# Nanobody variants against Vibrio LafD

Target, LafD from Vibrio: MESSPKVTSALLKRLTTCIEQATEQQNWDALKQLDMTMGNILRSHPNCLTERALRPDIEQLKLVHRKAFCALKKAACELEKKLENMQSEQERAQAYQLAMTMEY

Starting nanobody (residues numbered sequentially along each chain): QVQLQESGGGLVQPGGSLRLSCAASGFTIKYYNMGWFRQAPGKEREFVAASISLYDPTNYADSVKGRFTISTDNAKNTVYLQMNSLNSGDTAVYYCAAQPAFNIFLRSPSSYNYWGQGTQVTVSS

Folding the sequences together gives this model.
């Protein structure tokens, strides 16, 4: 069941930094890839969430995950408002493609 | 091993209520986001509701907001969907699903790893 690499503090810190950077840059494609990667890691190593040695890293990961979720939700809401005001089909099509990327 | 088992479906009159249950085994729902999806005949499976395990409130499809409530009971390892003010548009097979905690993308069926077999809900006069 266990994948080859173990979940380490270094791995969690790396993921935290990548998620934070993707969120600040509003890079939703990168964030989606990180989400898939993190999901695979956690599914392979579910006990990492309760491991005492990793607790500080898990808590920091929770903070940036919450920031990412809030940023995605805010961006999706702002895009929806822009869609209501758009008059060009080209603008609407481009905005729709972005909304599909942000499927949260 | 990992198993999700829905129950509580059935036939109900318009305006009525049902409560669906999903019992999980082989993993602890505390560390997962739990979701409900539904599929009507001839349609694609669509998102209904999700519970974010670690910190945030629930997320609902627009068509069910105010009528449906998702909740969890960690001690029973069970997730629920309370369905009120049902109408014919709610007729579908309802599926319970799970994805790991920290997943941000809650509404895509492809982001969920574990699925129940479904329970039929039929709203008819």
């Amino acid at each position: 069941m266990e994948s080859s690499p173990k979940v380490t503090s270094a791995l969690l810190k790396r993921l935290t930094t990548c998620i934070e950077q993707a969120t600040e840059q509003q890079n939703w494609d990168a964030l989606k890839q990180l989400d898939m990667t993190m999901g695979n890691i956690l599914r392979s190593h579910p006990n990492c969430l309760t491991e005492r040695a990793l607790r500080p890293d898990i808590e920091q990961l929770k903070l940036v995950h919450r920031k990412a979720f809030c940023a995605l939700k805010k961006a999706a809401c702002e895009l929806e408002k822009k869609l209501e005001n758009m008059q060009s089909e080209q603008e609407r099509a481009q905005a729709y493609q972005l909304a599909m990327t942000m499927e949260y | 091993q990992v198993q999700l088992q829905e129950s509580g479906g059935g036939l109900v009159q318009p305006g009525g209520s049902l409560r669906l249950s999903c019992a999980a085994s082989g993993f602890t729902i505390k560390y997962y986001n739990m979701g409900w999806f539904r599929q009507a005949p001839g349609k694609e499976r669509e998102f209904v509701a999700a519970s974010i395990s670690l910190y945030d409130p629930t997320n609902y499809a627009d068509s069910v907001k105010g009528r449906f409530t998702i909740s969890t009971d960690n001690a029973k390892n069970t997730v629920y969907l309370q369905m009120n003010s049902l109408n014919s548009g709610d007729t579908a097979v309802y599926y319970c699903a799970a994805q790991p905690a920290f997943n941000i993308f809650l509404r895509s069926p492809s982001s969920y790893n574990y699925w129940g077999q479904g329970t039929q809900v039929t709203v008819s006069s």

All structures and binding outcomes below are computer predictions rather than measurements.

## 1. I52->Y

I52->Y versus the starting design: predicted stronger. This CDR2 position lay against target F69 with either side chain, and the aromatic ring may have suited that surface better. Binder F105 gained a backbone hydrogen bond to target D35, and binder R107 bonded to the backbone of target Y104, while binder Y114 left target R43. The variant became the parent.

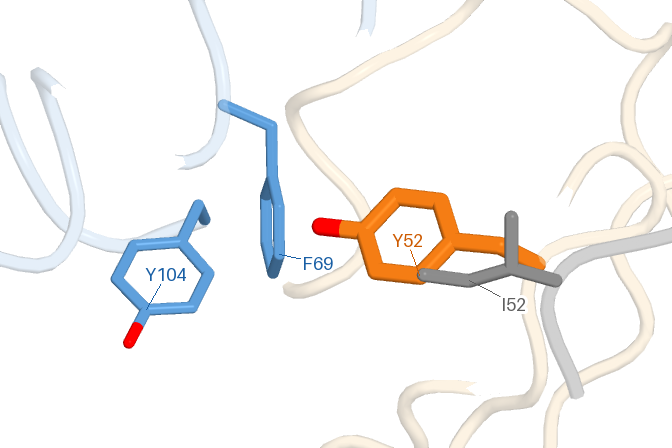
I52->Y with target F69 and Y104, showing the old side chain in gray, the new one in orange and target residues in blue. Dashes in these pictures mark polar contacts in a single prediction; the text goes by what most predictions agree on, which may be fewer bonds.

## 2. Y52->L + N103->E + R107->G

The Y52->L + N103->E + R107->G variant was built from the parent and was predicted to be a far weaker binder. No reliable pose emerged. In the parent, Y52 had rested on target F69, while in CDR3, N103 had hydrogen-bonded to target D35 and R107 had engaged target E103 and Y104. Glutamate beside D35 could be repulsive, but no edit was isolated. The parent was kept.

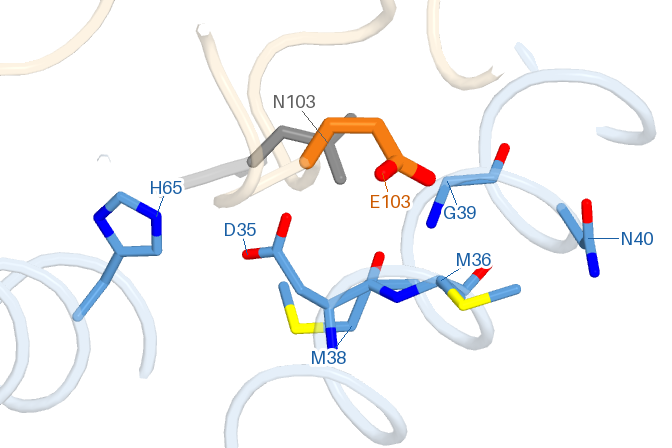
N103->E laid onto the parent's pose, with target D35, M38, G39 and H65.

## 3. P57->D

P57->D likely favored complex formation. The CDR2 aspartate kept proline's contact with target F69 and added a salt bridge to target K73. That charge pair probably outweighed the loss of contacts between binder L54 and target K62, and between binder I104 and target L31. The edit was carried forward.

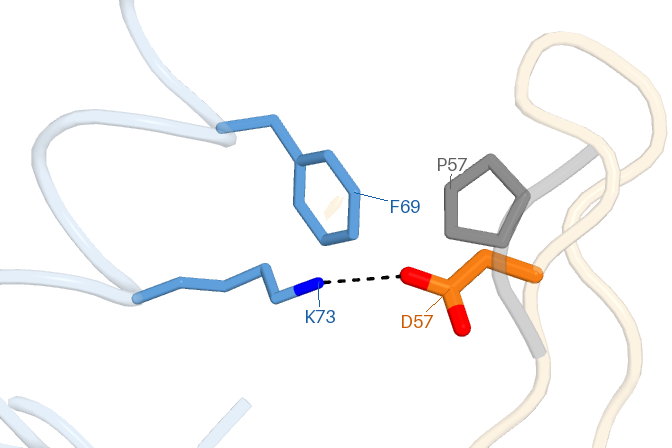
P57->D with target F69 and K73.

## 4. I104->V

I104->V versus the parent: predicted far weaker. This CDR3 residue kept its backbone hydrogen bond to target D35 and its packing against H65 and F69, but no longer reached A68. Binder L54 regained target K62. Valine is one carbon smaller and may have underfilled the site, although the penalty was large for so small a change. Isoleucine was retained.

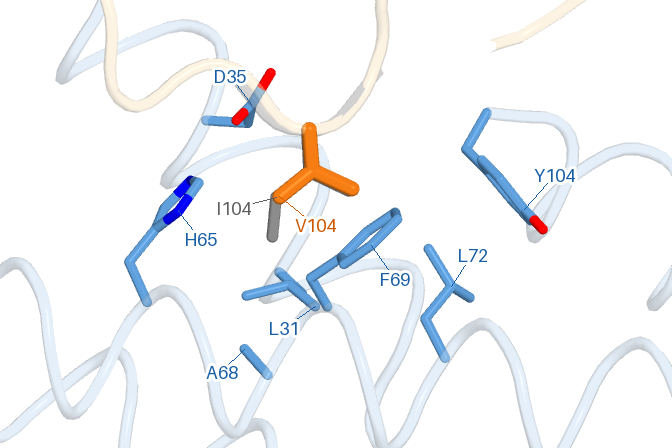
I104->V with target L31, D35, H65, A68, F69 and L72.

## 5. L106->V + N113->Q

The L106->V + N113->Q variant, built from the parent, was the stronger binder in the model. Both edits lay in CDR3. Position 106 only grazed target Y104 before and after, and glutamine lay against target R43 as asparagine had. The contacts did not explain the gain, and neither edit could be credited alone. Both passed into the new parent.

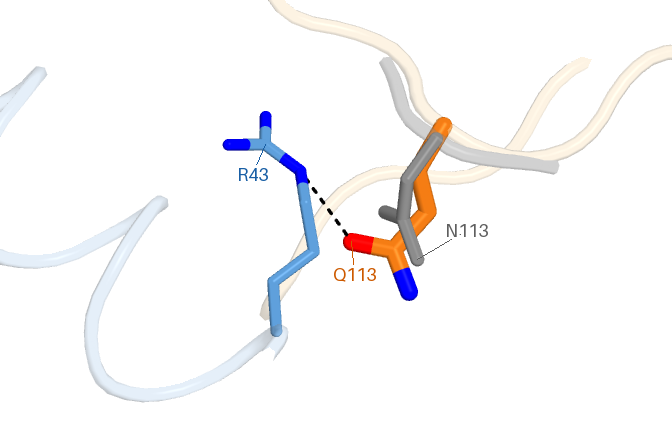
N113->Q with target R43.

## 6. I104->V

I104->V, repeated on the new parent, likely disfavored complex formation by a wide margin. Isoleucine had reached target L31, H65, A68 and F69, whereas valine touched only H65 and F69. The backbone bond to target D35 survived, which again pointed to side-chain fit. The edit was discarded.

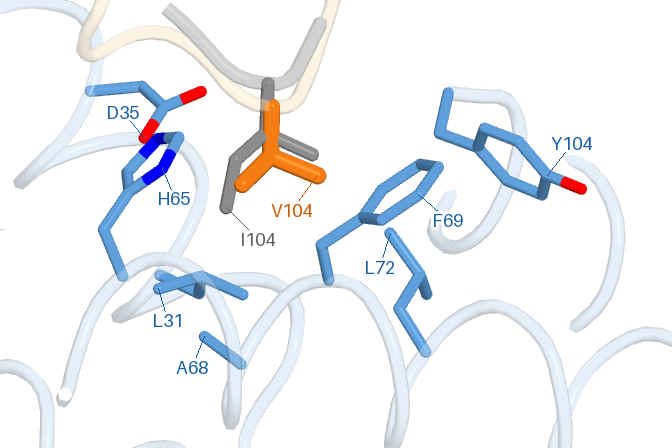
I104->V with target L31, D35, H65, A68 and F69.

## 7. Y55->R

Y55->R versus the parent: weaker by prediction. The CDR2 tyrosine had hydrogen-bonded to the side chain and backbone of target H65 and packed against H65, R66 and F69. Arginine kept only a bond to H65 and contact with F69, and binder S111 lost its backbone bond to target R43. A positive charge may have been poorly suited to the neighborhood of target R66. The parent stood.

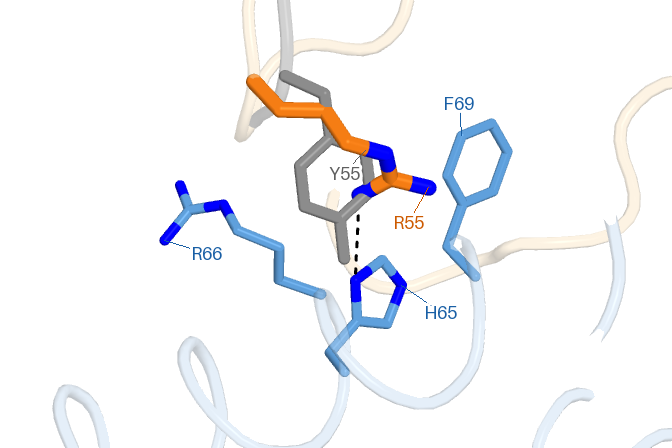
Y55->R with target H65, R66 and F69.

## 8. Y31->T + I104->V

The Y31->T + I104->V variant was derived from the parent and modelled as a much weaker binder. In CDR1, tyrosine had brushed target L49 and T50, and threonine brushed only L49. V104 again missed target L31 and A68. Since that edit alone had carried a large penalty, the effect of Y31->T could not be resolved. Neither was kept.

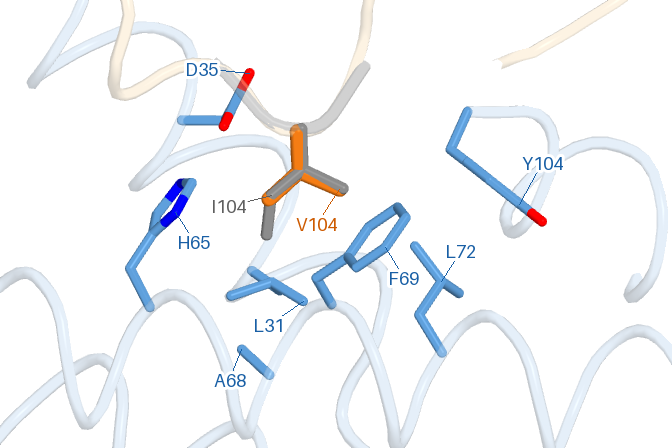
I104->V with target L31, H65, A68 and F69.

## 9. Y31->T + D57->L

Y31->T + D57->L likely disfavored complex formation. Leucine lay against target F69 but could not replace aspartate's salt bridge to K73. T31 again lost the light contact with target T50, and binder I104 lost target A68. The missing charge pair was a plausible cause, though Y31->T may have contributed. The parent was unchanged.

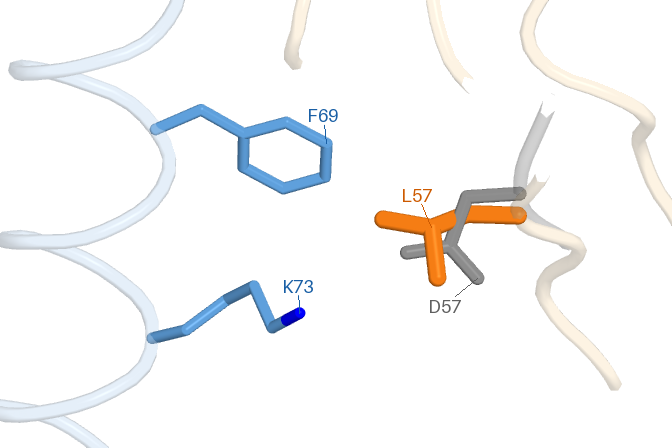
D57->L with target F69 and K73.

## 10. N59->E

N59->E versus the parent: computed to be far weaker. The CDR2 asparagine had hydrogen-bonded to the backbone of target Y104, whereas glutamate merely lay against that residue. An amide can donate a hydrogen bond and a carboxylate cannot, and the acidic end of the target chain may also have repelled the new charge. Asparagine stayed.

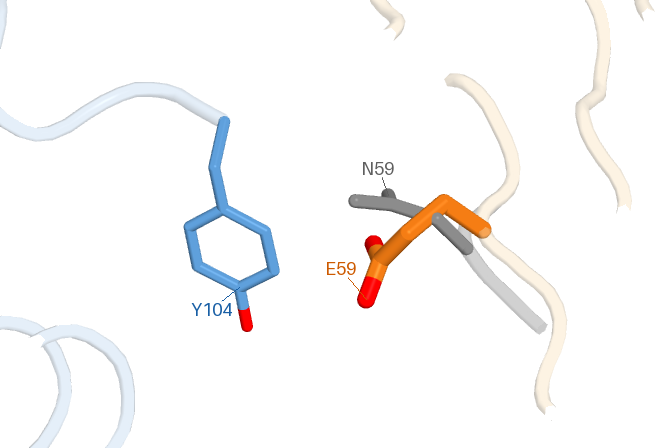
N59->E with target Y104.

## 11. I104->S

The I104->S variant, made from the parent, was expected to bind more weakly. Serine kept the backbone bond to target D35 but gave up all packing against L31, H65, A68 and F69. Binder N103 and F105 also lost their hydrogen bonds to D35, suggesting that isoleucine helped seat the loop. The contacts did not explain why serine cost less than valine. The edit was dropped.

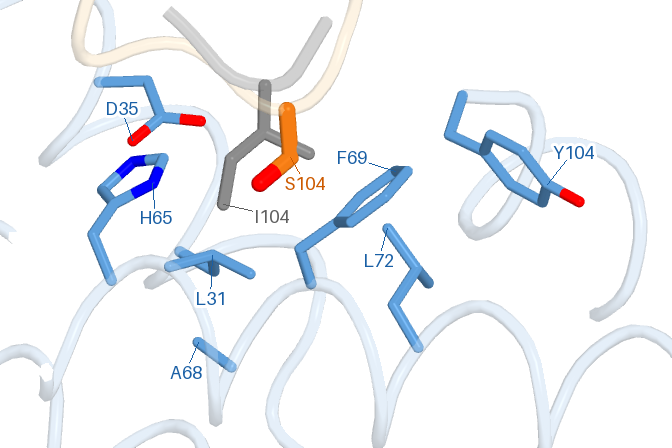
I104->S with target L31, D35, H65, A68 and F69.

## 12. L54->T

L54->T likely hindered complex formation. The CDR2 leucine had made light contact with target K62 and H65, and the shorter, more polar threonine made no consistent contact. Even this marginal nonpolar cover appeared to be useful, and leucine was retained.

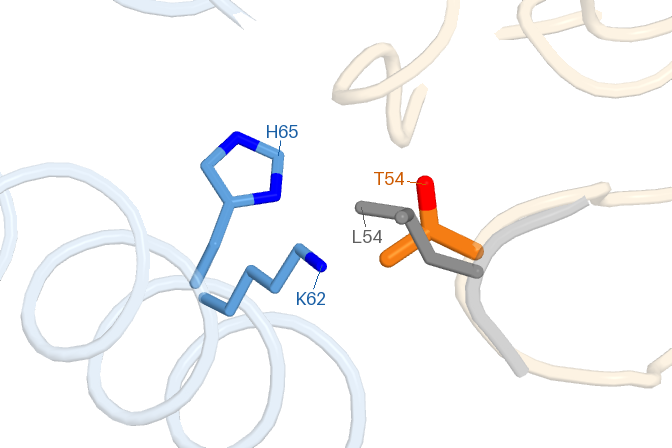
L54->T with target K62 and H65.

## 13. Y52->I + F102->L + N103->T

Y52->I + F102->L + N103->T versus the parent: predicted weaker. I52 still met target F69. In CDR3, L102 kept phenylalanine's contacts with target L42, L49, L61 and H65 but lost M38 and K62. T103 touched target D35 without asparagine's hydrogen bonds. Binder D57 and N59 also lost their links to target K73 and Y104. The loss could not be assigned to one edit, and the parent was kept.

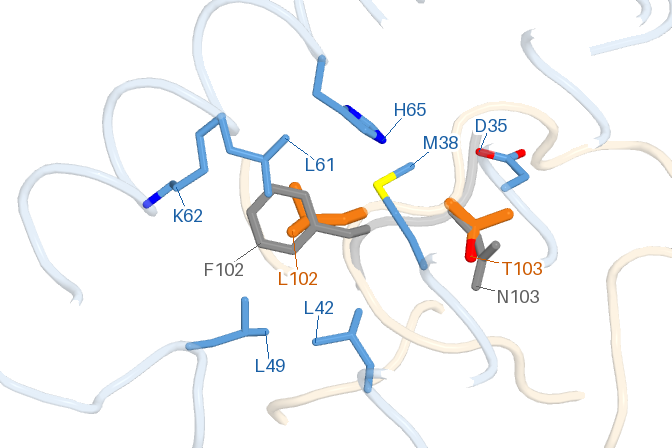
F102->L + N103->T with target D35, M38, L42, L49, L61, K62 and H65.

## 14. D57->S + I104->L + R107->E

The D57->S + I104->L + R107->E variant of the parent was predicted to bind far more weakly. Serine forfeited the salt bridge to target K73, and leucine kept target H65, A68 and F69 but missed L31. R107 had paired with target E103 and bonded to the backbone of Y104. Glutamate did neither and brought like charges together. Any of these changes could have contributed, and none was adopted.

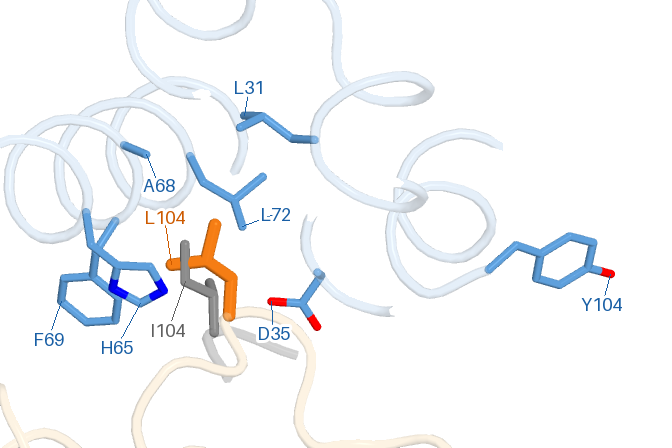
I104->L with target L31, D35, H65, A68 and F69.

## 15. V106->Y

V106->Y likely disfavored complex formation strongly. Valine had only grazed target Y104, while tyrosine packed against both F69 and Y104. However, the salt bridges from binder D57 to target K73 and from binder R107 to target E103 disappeared, as did binder N59's bond to target Y104. The bulky ring probably displaced these polar partners. Valine remained.

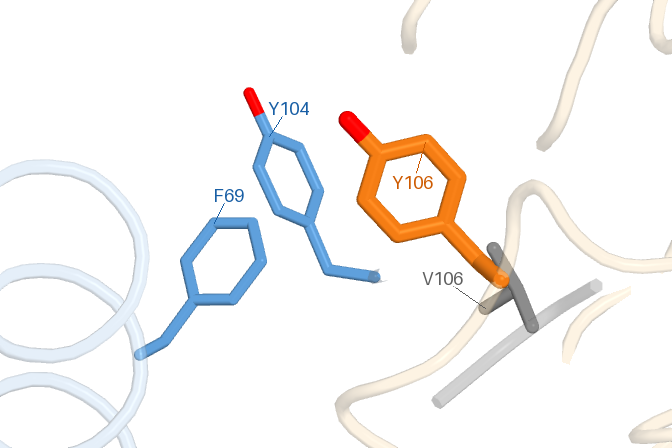
V106->Y with target F69 and Y104.

## 16. F102->H + F105->R

F102->H + F105->R versus the parent: far weaker in the model. F102 had occupied the largely nonpolar patch around target M38, L42, L49 and L61, where histidine made no lasting contact. F105, also in CDR3, had covered target L31, K32, D35, L72, E103 and Y104. The pose shifted, and arginine instead formed a salt bridge with target E80. Making both hydrophobic anchors polar probably unseated the loop. The variant was discarded.

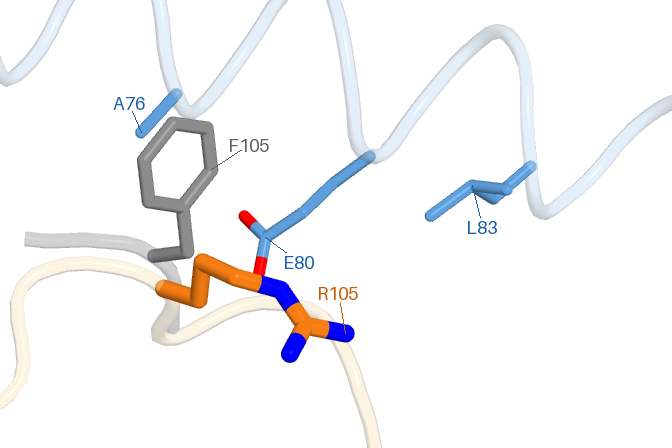
F105->R with target A76, E80 and L83, with the parent laid onto the new pose.

## 17. N59->D + I104->V + V106->T

The N59->D + I104->V + V106->T variant came from the parent and was computed to be a far weaker binder. D59 lost the bond to the target Y104 backbone, as glutamate had, and T106 only skimmed target E103 and Y104. Binder D57 lost its bridge to target K73. V104 this time kept all of isoleucine's contacts and added target L72, so missing packing at that position did not explain the result. The parent stood.

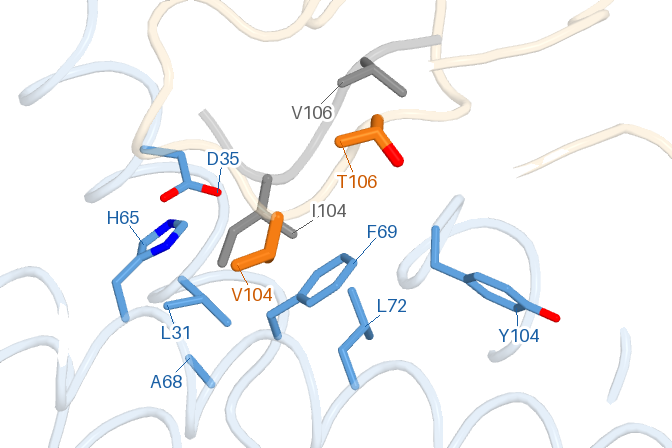
I104->V + V106->T with target L31, H65, A68, F69, L72 and Y104.

## 18. Y55->E + F102->L + N103->T

Y55->E + F102->L + N103->T likely favored complex formation. E55 kept a hydrogen bond to target H65 and contact with F69, giving up tyrosine's packing on H65 and R66. L102 held target L49, L61, K62 and H65 but lost M38, L42 and the backbone bond to H65. T103 had only slight contacts in place of asparagine's bonds to target D35. Binder L54 gained a backbone bond to target R66, and binder P100 and I104 reached target R43 and Y104, respectively.

The same CDR3 edits had fared worse alongside Y52->I, which suggested that keeping Y52, adding E55 or both mattered. E55 made the same contacts as R55 had, so its negative charge may have better suited this basic stretch of the target. The variant became the parent.

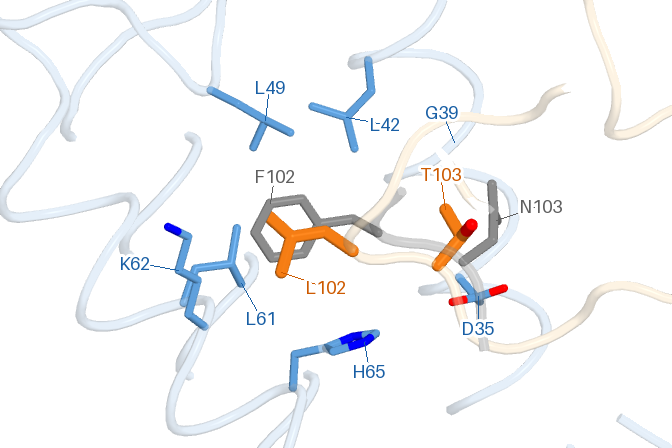
F102->L + N103->T with target D35, G39, L42, L49, L61, K62 and H65.

## 19. L102->D + I104->P

L102->D + I104->P versus the parent: predicted far weaker. The model found no dependable binding pose. Aspartate would put a charge against target L49 and L61. Proline lacks a backbone NH and could disrupt both the loop and its bond to target D35. The two effects were not separated, and the parent was kept.

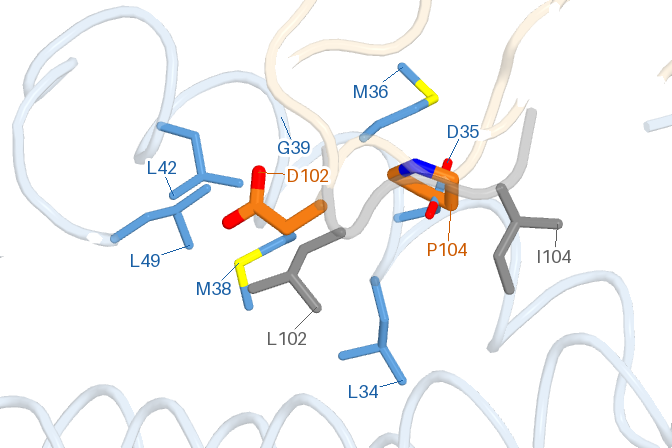
L102->D + I104->P laid onto the parent's pose, with target D35, M38, L42 and L49.

## Final design and target preferences

The best design was variant 18, carrying I52->Y + Y55->E + P57->D + F102->L + N103->T + L106->V + N113->Q. It was predicted to bind far more strongly than the starting nanobody, with a confidently modelled interface.

Final sequence: QVQLQESGGGLVQPGGSLRLSCAASGFTIKYYNMGWFRQAPGKEREFVAASYSLEDDTNYADSVKGRFTISTDNAKNTVYLQMNSLNSGDTAVYYCAAQPALTIFVRSPSSYQYWGQGTQVTVSS

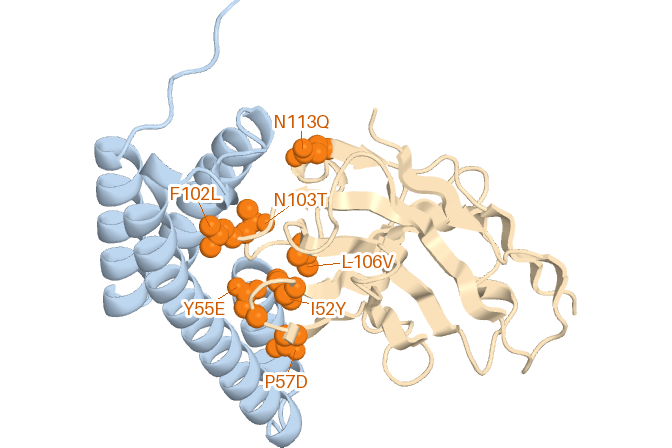
The final complex, with the target in pale blue, the binder in pale orange and side chains that differ from the start as orange spheres.

The predictions favored a hydrophobic CDR3 core against the LafD helices. This comprised leucine or phenylalanine at binder position 102 against target L49 and L61, isoleucine at 104 against target H65, A68 and F69, and phenylalanine at 105 against target K32 and L72. Backbone bonds tied the last two positions to target D35. Every variant that replaced I104 fared worse.

Around this core, the predictions favored binder Y52 on target F69, L54 near target K62 and a compact residue at 106. The preferred polar partners were binder D57 for target K73, N59 for the target Y104 backbone and R107 for target E103. E55 near target H65 was favored too, although it was tested only in combination.

The predictions argued against charged or polar residues in the core, arginine at binder position 55, an acid at 59 and a large ring at 106. Added packing did not compensate when the surrounding salt bridges and hydrogen bonds were lost.